The binder in this example covered a stretch of β-sheet and neighbouring loops on a bacterial mRNA interferase toxin of the RelE/StbE family, from a type II toxin-antitoxin system. That surface mixed exposed hydrophobic side chains with polar and acidic ones.

Target sequence: MVLYKTPSFIRAAKQLIKKNPYISNDFKNTLEKLAEDPFDAQLKTHKLKGRLFGSYACSVNYEIRIIFQLIKDDDKREKIILFEGIGTHDNVY

The starting binder, a 124-residue nanobody: DVQLVESGGGLVHPGGSLRLSCAASGRLFSYLAMGWFRQAPGKDREFVAAISPSGDTTYYADSVQGRFTISRDNDKNSVYLQMNSLKPEDTAVYYCAALFRGRGLGDKDAVAYWGRGTQVTVSS

Folding the sequences together gives this model.
């Protein structure tokens, strides 16, 4: 998996970790699992509806979600994760 | 990961033409819809035009329909905006944008990556 971060995702992640330093390890572990298999059972990955249709959400922990898109790169025979957002359930949905 | 660099802005008289270019880095370019937005002084950034990943479908704001043409060259990772019949109200900073998949094209919240902008000034 190739991970692509957007400027808005990077800003949100930095702000969230600054405010909640205790999630730093969970965040790192989540990114590693996403890079290996975005559908790993521990991630609880699911498709989104409504205004975020076409995106997925996974869990960092009980409170924190990552929103991303999956893009199949057929020319390189690999999958791309494009990060869209991160935050609490109320802030990302 | 994706950098967008615009060029081709400048000063032109009313009725004139300009062609804007946007060079994109990275391999996401061909998978994303691309667009142009603009921001006049004291105004909010507004949608101008968008083009599908394949280049087969184009979309325009009502204010530029028939005067502006968006195109792309996926081999060169480039997007273009041909602007004809320019008016003083077209004066703005023009931004290249790469869009999240499956979003409303006129929504600036649908933008994954922004360019730095290029100034277009239409004046007598």
């Amino acid at each position: 998996m190739v991970l692509y971060k957007t400027p808005s995702f990077i800003r949100a992640a930095k702000q969230l970790i600054k405010k909640n330093p205790y999630i730093s390890n969970d965040f790192k572990n989540t990114l590693e699992k996403l890079a290996e298999d975005p559908f790993d059972a521990q991630l609880k990955t699911h498709k989104l509806k409504g205004r975020l249709f076409g995106s997925y959400a996974c869990s960092v922990n009980y409170e924190i979600r990552i929103i991303f898109q999956l893009i199949k790169d057929d020319d390189k025979r690999e999958k791309i994760i494009l990060f869209e957002g991160i935050g609490t359930h109320d802030n990302v949905y | 990961d994706v950098q967008l660099v615009e060029s081709g802005g400048g000063l032109v008289h009313p009725g004139g033409s300009l062609r804007l270019s946007c060079a994109a880095s990275g391999r996401l370019f061909s998978y994303l819809a691309m667009g142009w937005f603009r921001q006049a002084p004291g105004k909010d950034r507004e949608f101008v035009a968008a083009i599908s990943p394949s280049g087969d479908t184009t979309y325009y704001a009502d204010s530029v329909q028939g005067r502006f043409t968006i195109s792309r060259d996926n081999d060169k990772n480039s997007v273009y905006l041909q602007m004809n019949s320019l008016k003083p109200e077209d004066t703005a900073v023009y931004y290249c944008a790469a869009l999240f998949r499956g979003r409303g094209l006129g929504d600036k919240d649908a933008v994954a990556y922004w360019g730095r902008g290029t100034q277009v000034t239409v004046s007598s």

Residues are numbered sequentially along each chain, not by an antibody scheme. All structures and effects on binding came from computational prediction, so they are plausible estimates rather than measurements.

The nanobody's CDR1 loop lay against the target's strand residues Y4, I71, D73, E78 and I80. Its CDR3 loop reached from target K5, T6 and P7 across L82, E84 and Q69 to the loop containing L52, F53 and S55. Each round applied edits to the template, meaning the best design so far, and was judged against it.

Round 1 tested F100Y/R103K in CDR3. Binder F100 had packed against target T6, Q69, L82 and E84. Binder R103 had rested on target L52, hydrogen-bonded to S55 and the F53 backbone, and formed a salt bridge with E84. The predicted effect was strongly negative, and no reliable binding arrangement emerged. Lysine keeps the charge but lacks arginine's broad hydrogen-bonding group, while tyrosine adds a hydroxyl that needs room. Either could have been responsible.

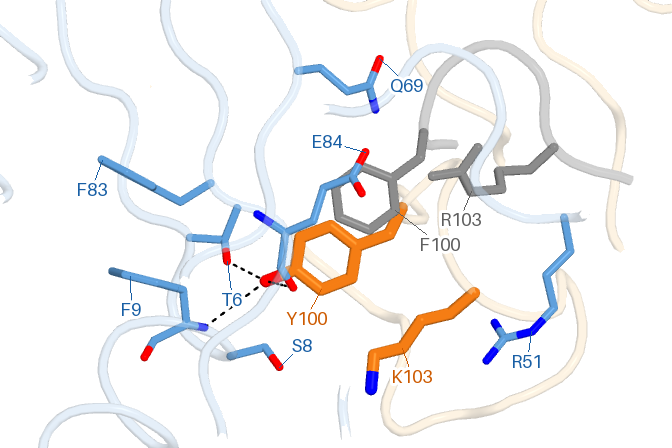
F100Y/R103K near target T6, R51, Q69 and E84, with old side chains in gray, new ones in orange and target residues in blue. Only one of the repeated predictions is pictured each time, with dashes for its possible hydrogen bonds; only those that persist from model to model count as bonds in the text.

Round 2 made F100S alone, replacing the ring that lay against target T6, Q69, L82 and E84. This had a large negative predicted effect, and the nanobody could not be placed with confidence. A small polar serine probably left unfilled the space that phenylalanine had occupied.

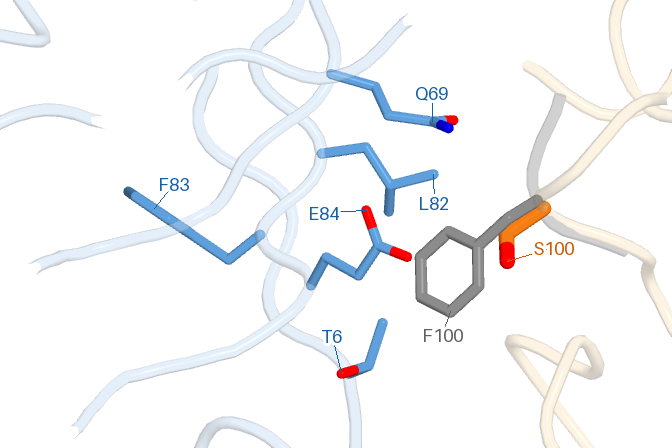
F100S, overlaid on the template's pose, with target T6, Q69, L82 and E84.

In round 3 the edit was G104N, at a CDR3 glycine with no lasting target contact. The predicted effect was positive, and the variant became the template. Asparagine made no lasting contact either, so the benefit had no direct explanation at the interface. Replacing a flexible glycine may have steadied the loop beside binder R103.

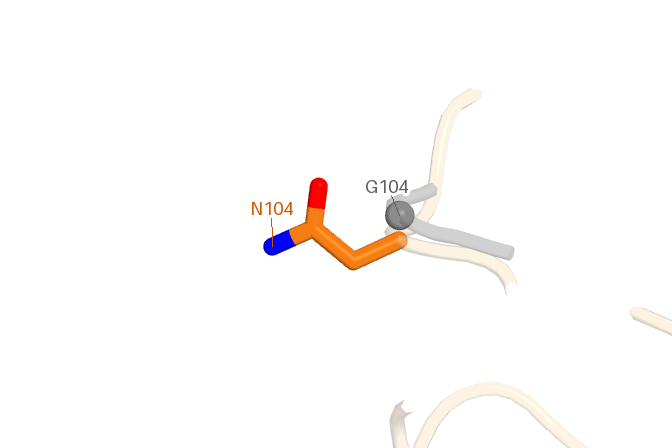
G104N, with no target residue near enough to draw.

Round 4 combined Y31H/F100I/R101L. In the template, binder Y31 packed on target I71 and D73 and hydrogen-bonded to D73 and the D74 backbone. Binder F100 retained its packing around target L82, while binder R101 lay on target I71 and bonded through its backbone to Q69. Together the edits had a sharply negative predicted effect. With no trustworthy pose and changes in both contact loops, the loss could not be assigned to any one edit.

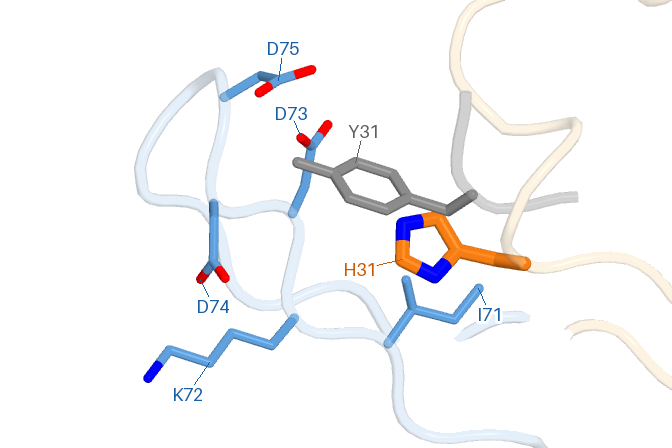
The Y31H edit of round 4, with target I71, D73 and D74.

Round 5 tried Y31H/F100L/R103V, altering the binder's contacts with target I71 and D73, its packing near L82, and its bonds to F53, S55 and E84. Again the predicted effect was strongly negative, with no dependable placement. Valine cannot make arginine's side-chain hydrogen bonds or salt bridge, which made R103V a plausible but unproven cause.

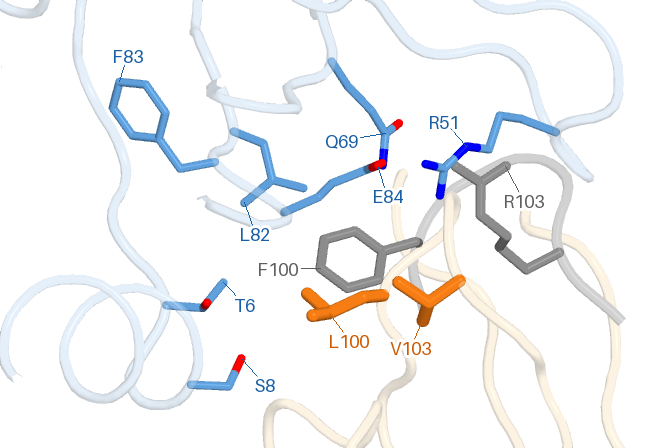
F100L/R103V from round 5, with target T6, Q69, L82 and E84.

Round 6 isolated Y31H, at the tyrosine that touched target I71, D73 and D74. The predicted effect was essentially neutral, and the template was retained. Histidine kept the packing on I71 and D73 and the hydrogen bond to D73, losing only the bond to the D74 backbone. Another ring able to donate a hydrogen bond apparently served about as well, suggesting that the losses in rounds 4 and 5 involved the CDR3 edits.

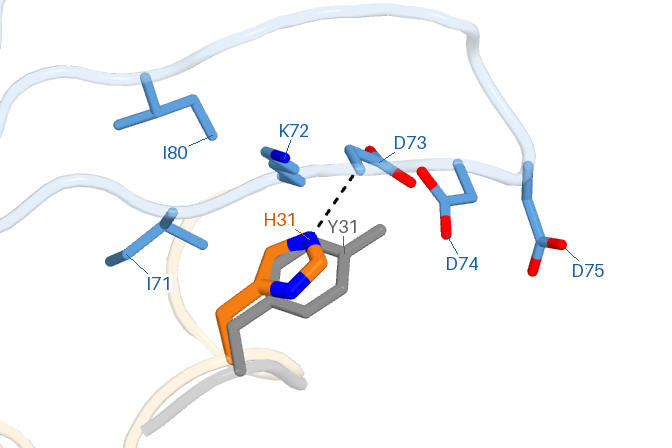
Y31H beside target I71, D73, D74 and I80.

Round 7 introduced L28Y/R101Y. Binder L28 had packed on target Y4 and I80, and binder R101 had contacted target Q69 and I71. The pair produced a large negative predicted effect. Y28 kept the leucine's partners, added target V2 and E78, and hydrogen-bonded to E78. Y101 kept the backbone bond to Q69 but packed on G54 instead of I71, and binder Y113 lost its hydrogen bond to the target K5 backbone. The added contacts evidently did not compensate, perhaps because the bulky rings disturbed the fit elsewhere.

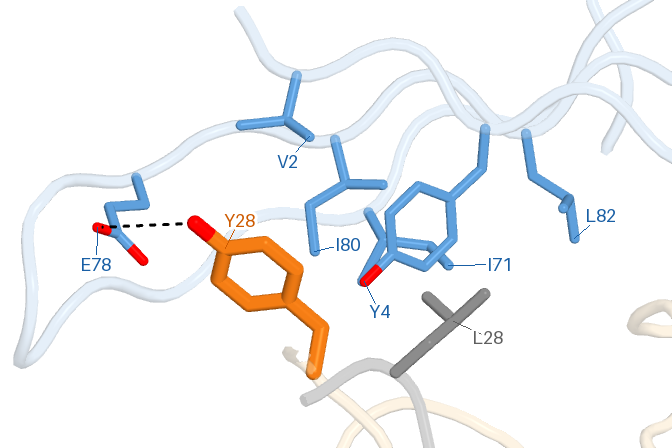
The L28Y edit of round 7, with target V2, Y4, E78 and I80.

Round 8 reversed a charge with R103D, at the arginine linking target L52, F53, S55 and E84. The predicted effect was negative. Aspartate held no consistent contact, as might be expected of a short acidic side chain replacing the partner of E84. Binder R101 took over contacts with L52 and S55, and the backbone bond to Q69 passed from R101 to F100, which may have softened the loss. Binder Y113 no longer bonded to target K5.

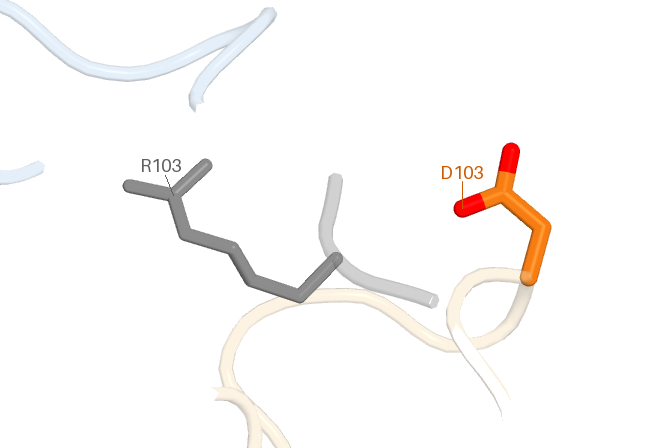
R103D, with the template overlaid on the new pose and no target residue near enough to draw.

Round 9 made F100A, trimming the side chain that met target T6, Q69, L82 and E84 to a methyl group. Its predicted effect was heavily negative. Alanine touched only E84, and the nanobody shifted, bringing its A33 onto target F53 and its T57 and Y59 onto L52. The binder's bonds from Y31 to D73 and from R101 to Q69 disappeared, as did L28's packing on I80. Together with serine, alanine suggested that position 100 needed bulk to hold the pose.

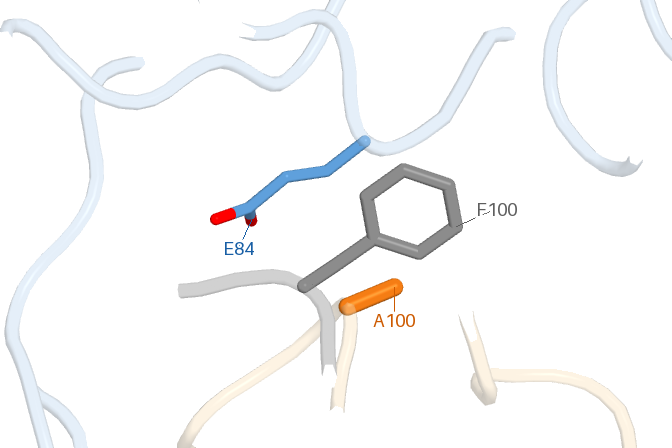
F100A beside target E84, with the template overlaid on the new pose.

The edit in round 10 was Y31D, at the ring that packed on target I71 and bonded to D73 and D74. The predicted effect proved negative. Aspartate still touched I71, as binder L28 now did too, but the D73 and D74 contacts were gone, along with binder Y113's bond to target K5. Unlike tyrosine or histidine, aspartate normally cannot donate a side-chain hydrogen bond, and this acidic patch probably repelled it.

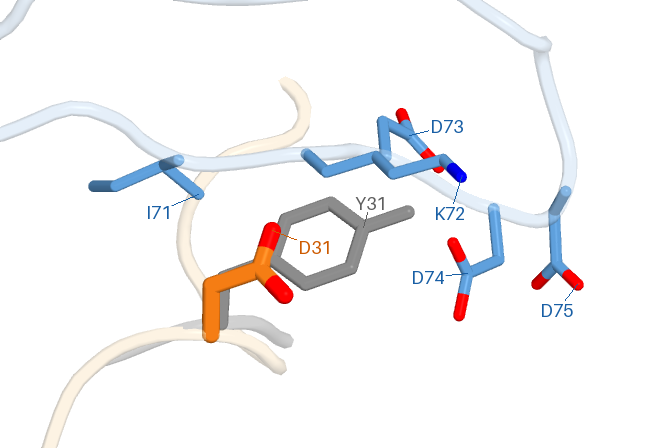
Y31D with target I71, D73, D74 and D75.

Round 11 paired L28P/Y31Q in CDR1, where the leucine had met target Y4 and I80 and the tyrosine had met I71, D73 and D74. A strongly negative predicted effect followed, and the complex had no well-defined arrangement. Proline may have distorted the loop, or glutamine may have packed less well than a ring. The two possibilities were not separated.

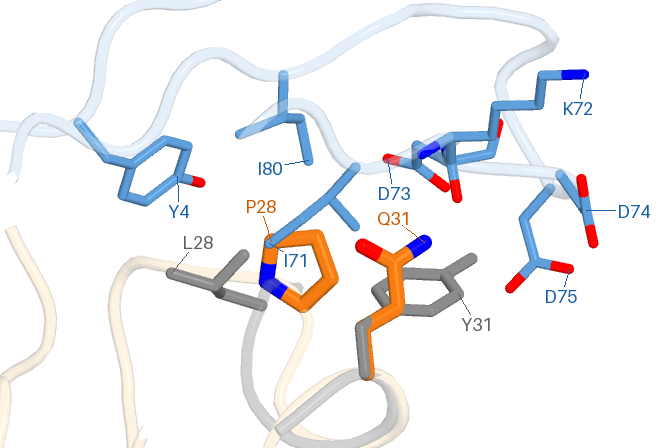
L28P/Y31Q, overlaid on the template's pose, with target Y4, I71, D73 and I80.

Round 12 brought together T57K/F100L/K108E. Binder T57, in CDR2, and K108, in CDR3, had no persistent target contacts, whereas F100 packed on target T6, Q69, L82 and E84. The predicted effect was positive, and all three edits entered the template. K57 and E108 stayed clear of the target. L100 kept Q69 and E84 but gave up T6 and L82, while binder Y31 gained packing on E78 and I80 and a hydrogen bond to E78. No single edit could be credited, but leucine apparently supplied enough bulk in this setting. That strengthened the suspicion against R103V in round 5.

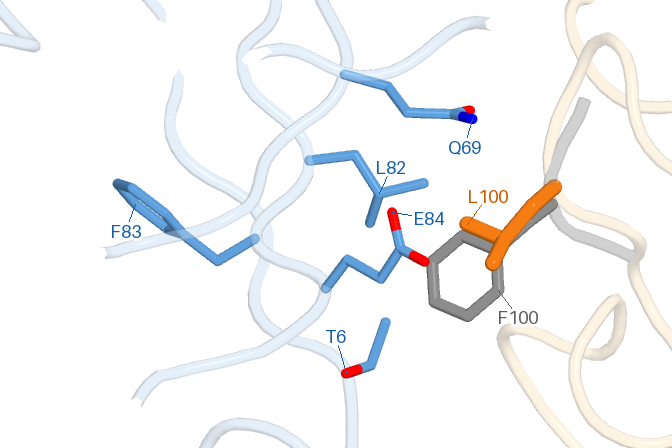
The F100L edit of round 12, with target T6, Q69, L82 and E84.

Round 13 tested R101G, at the residue that packed on target I71 and bonded through its backbone to Q69. The predicted effect was negative by a wide margin. Glycine only grazed target R51, F53, S55, Q69 and E84, and the nanobody moved, with its A33 meeting F53 and its L105 meeting L52. Binder Y31 lost its hold on E78, and L28 left I80. Although the Q69 bond used the backbone, the arginine side chain probably helped position it, and glycine would also have loosened the loop.

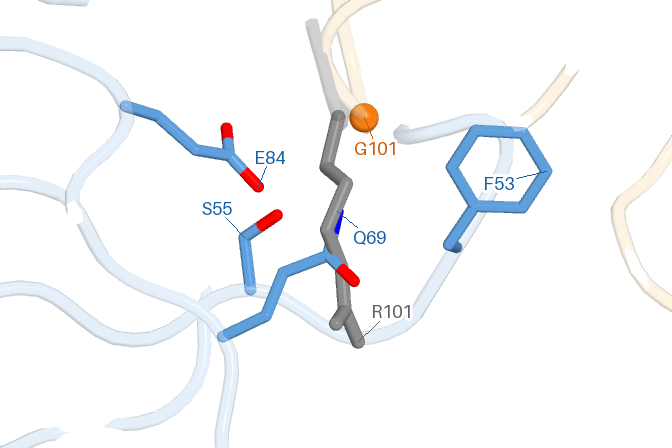
R101G near target F53, S55, Q69 and E84, with the template overlaid on the new pose.

Round 14 replaced both CDR3 arginines through R101Q/R103M. The first had contacted target Q69 and I71. The second had bonded to S55, E84 and the backbones of L52 and F53. The result was a large negative predicted effect, without a credible pose. Both replacements are fairly long but uncharged, so length alone seemed insufficient at one or both positions.

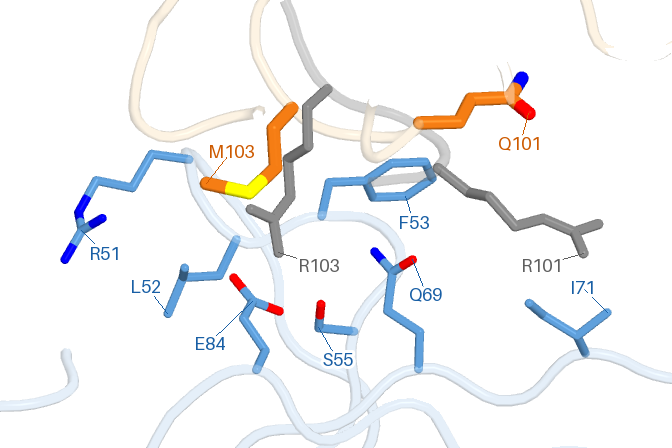
R101Q/R103M, overlaid on the template's pose, with target L52, F53, S55, Q69, I71 and E84.

In round 15, A112L enlarged a CDR3 residue that only brushed target T6, P7 and L82. The predicted effect was strongly negative, and no convincing placement was found. Alanine's light contact may have reflected a tight space, in which leucine would crowd the target or displace the neighbouring binder Y113.

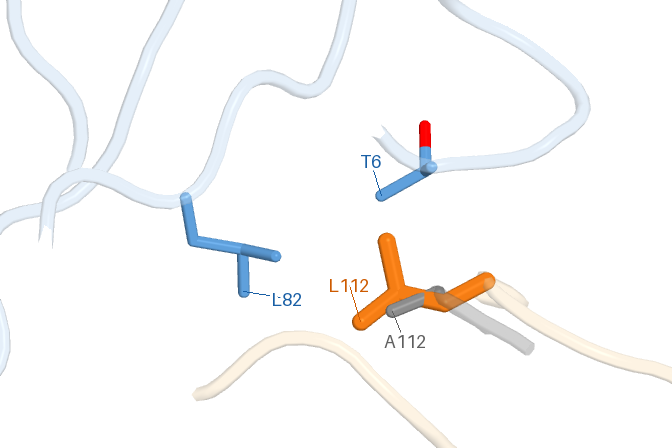
A112L beside target T6 and L82.

Round 16 applied A33P/G106S, in CDR1 and CDR3 respectively, at positions that made no stable target contact in the template. Their joint predicted effect was positive, and both were kept. Neither new residue settled against the target, but binder L32 now packed on L82, while L28 let go of I80. Both edits restrict backbone freedom and may have favoured suitable loop shapes, though the contacts did not establish this or distinguish their contributions.

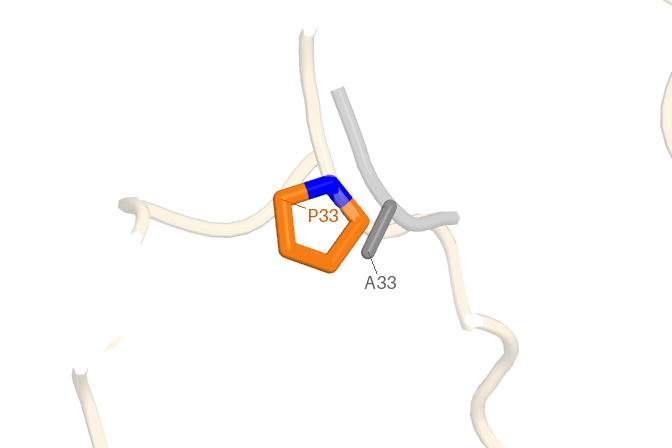
The A33P edit of round 16, with no target residue near enough to draw.

That variant was the best overall, carrying A33P/T57K/F100L/G104N/G106S/K108E. Relative to the start, the predicted effect was strongly positive, and the interface was modelled with confidence.

Final sequence: DVQLVESGGGLVHPGGSLRLSCAASGRLFSYLPMGWFRQAPGKDREFVAAISPSGDKTYYADSVQGRFTISRDNDKNSVYLQMNSLKPEDTAVYYCAALLRGRNLSDEDAVAYWGRGTQVTVSS

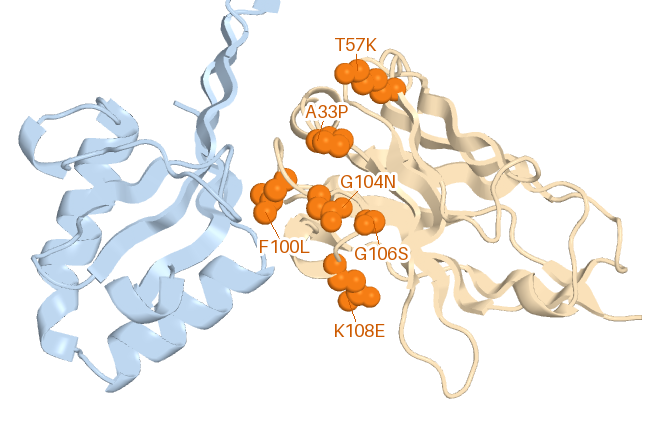
The final complex, with the target in pale blue, the binder in pale orange and side chains that differ from the start as orange spheres.

Against this target, the predictions favoured a CDR3 with a substantial hydrophobic side chain at 100, leucine or phenylalanine, lying against target Q69 and E84. They favoured arginine at 101, packing on I71 and bonding through its backbone to Q69, and arginine at 103, tying the L52–S55 loop to E84. A small alanine suited position 112, next to the Y113 that covered target K5, T6, P7 and L82.

In CDR1, they favoured a hydrogen-bond-donating ring at 31, tyrosine or histidine, facing target I71 and D73. The best design also placed binder R27 against target E78, binder V2 and L28 against Y4, and binder L32 against L82, although none of these positions was tested alone.

The predictions argued against small residues at 100, glycine at 101, aspartate at 31 or 103, and added bulk at 112. Every favourable round preserved both CDR3 arginines and included edits away from direct contact, so the predictions favoured keeping the main anchors while adjusting the loops around them.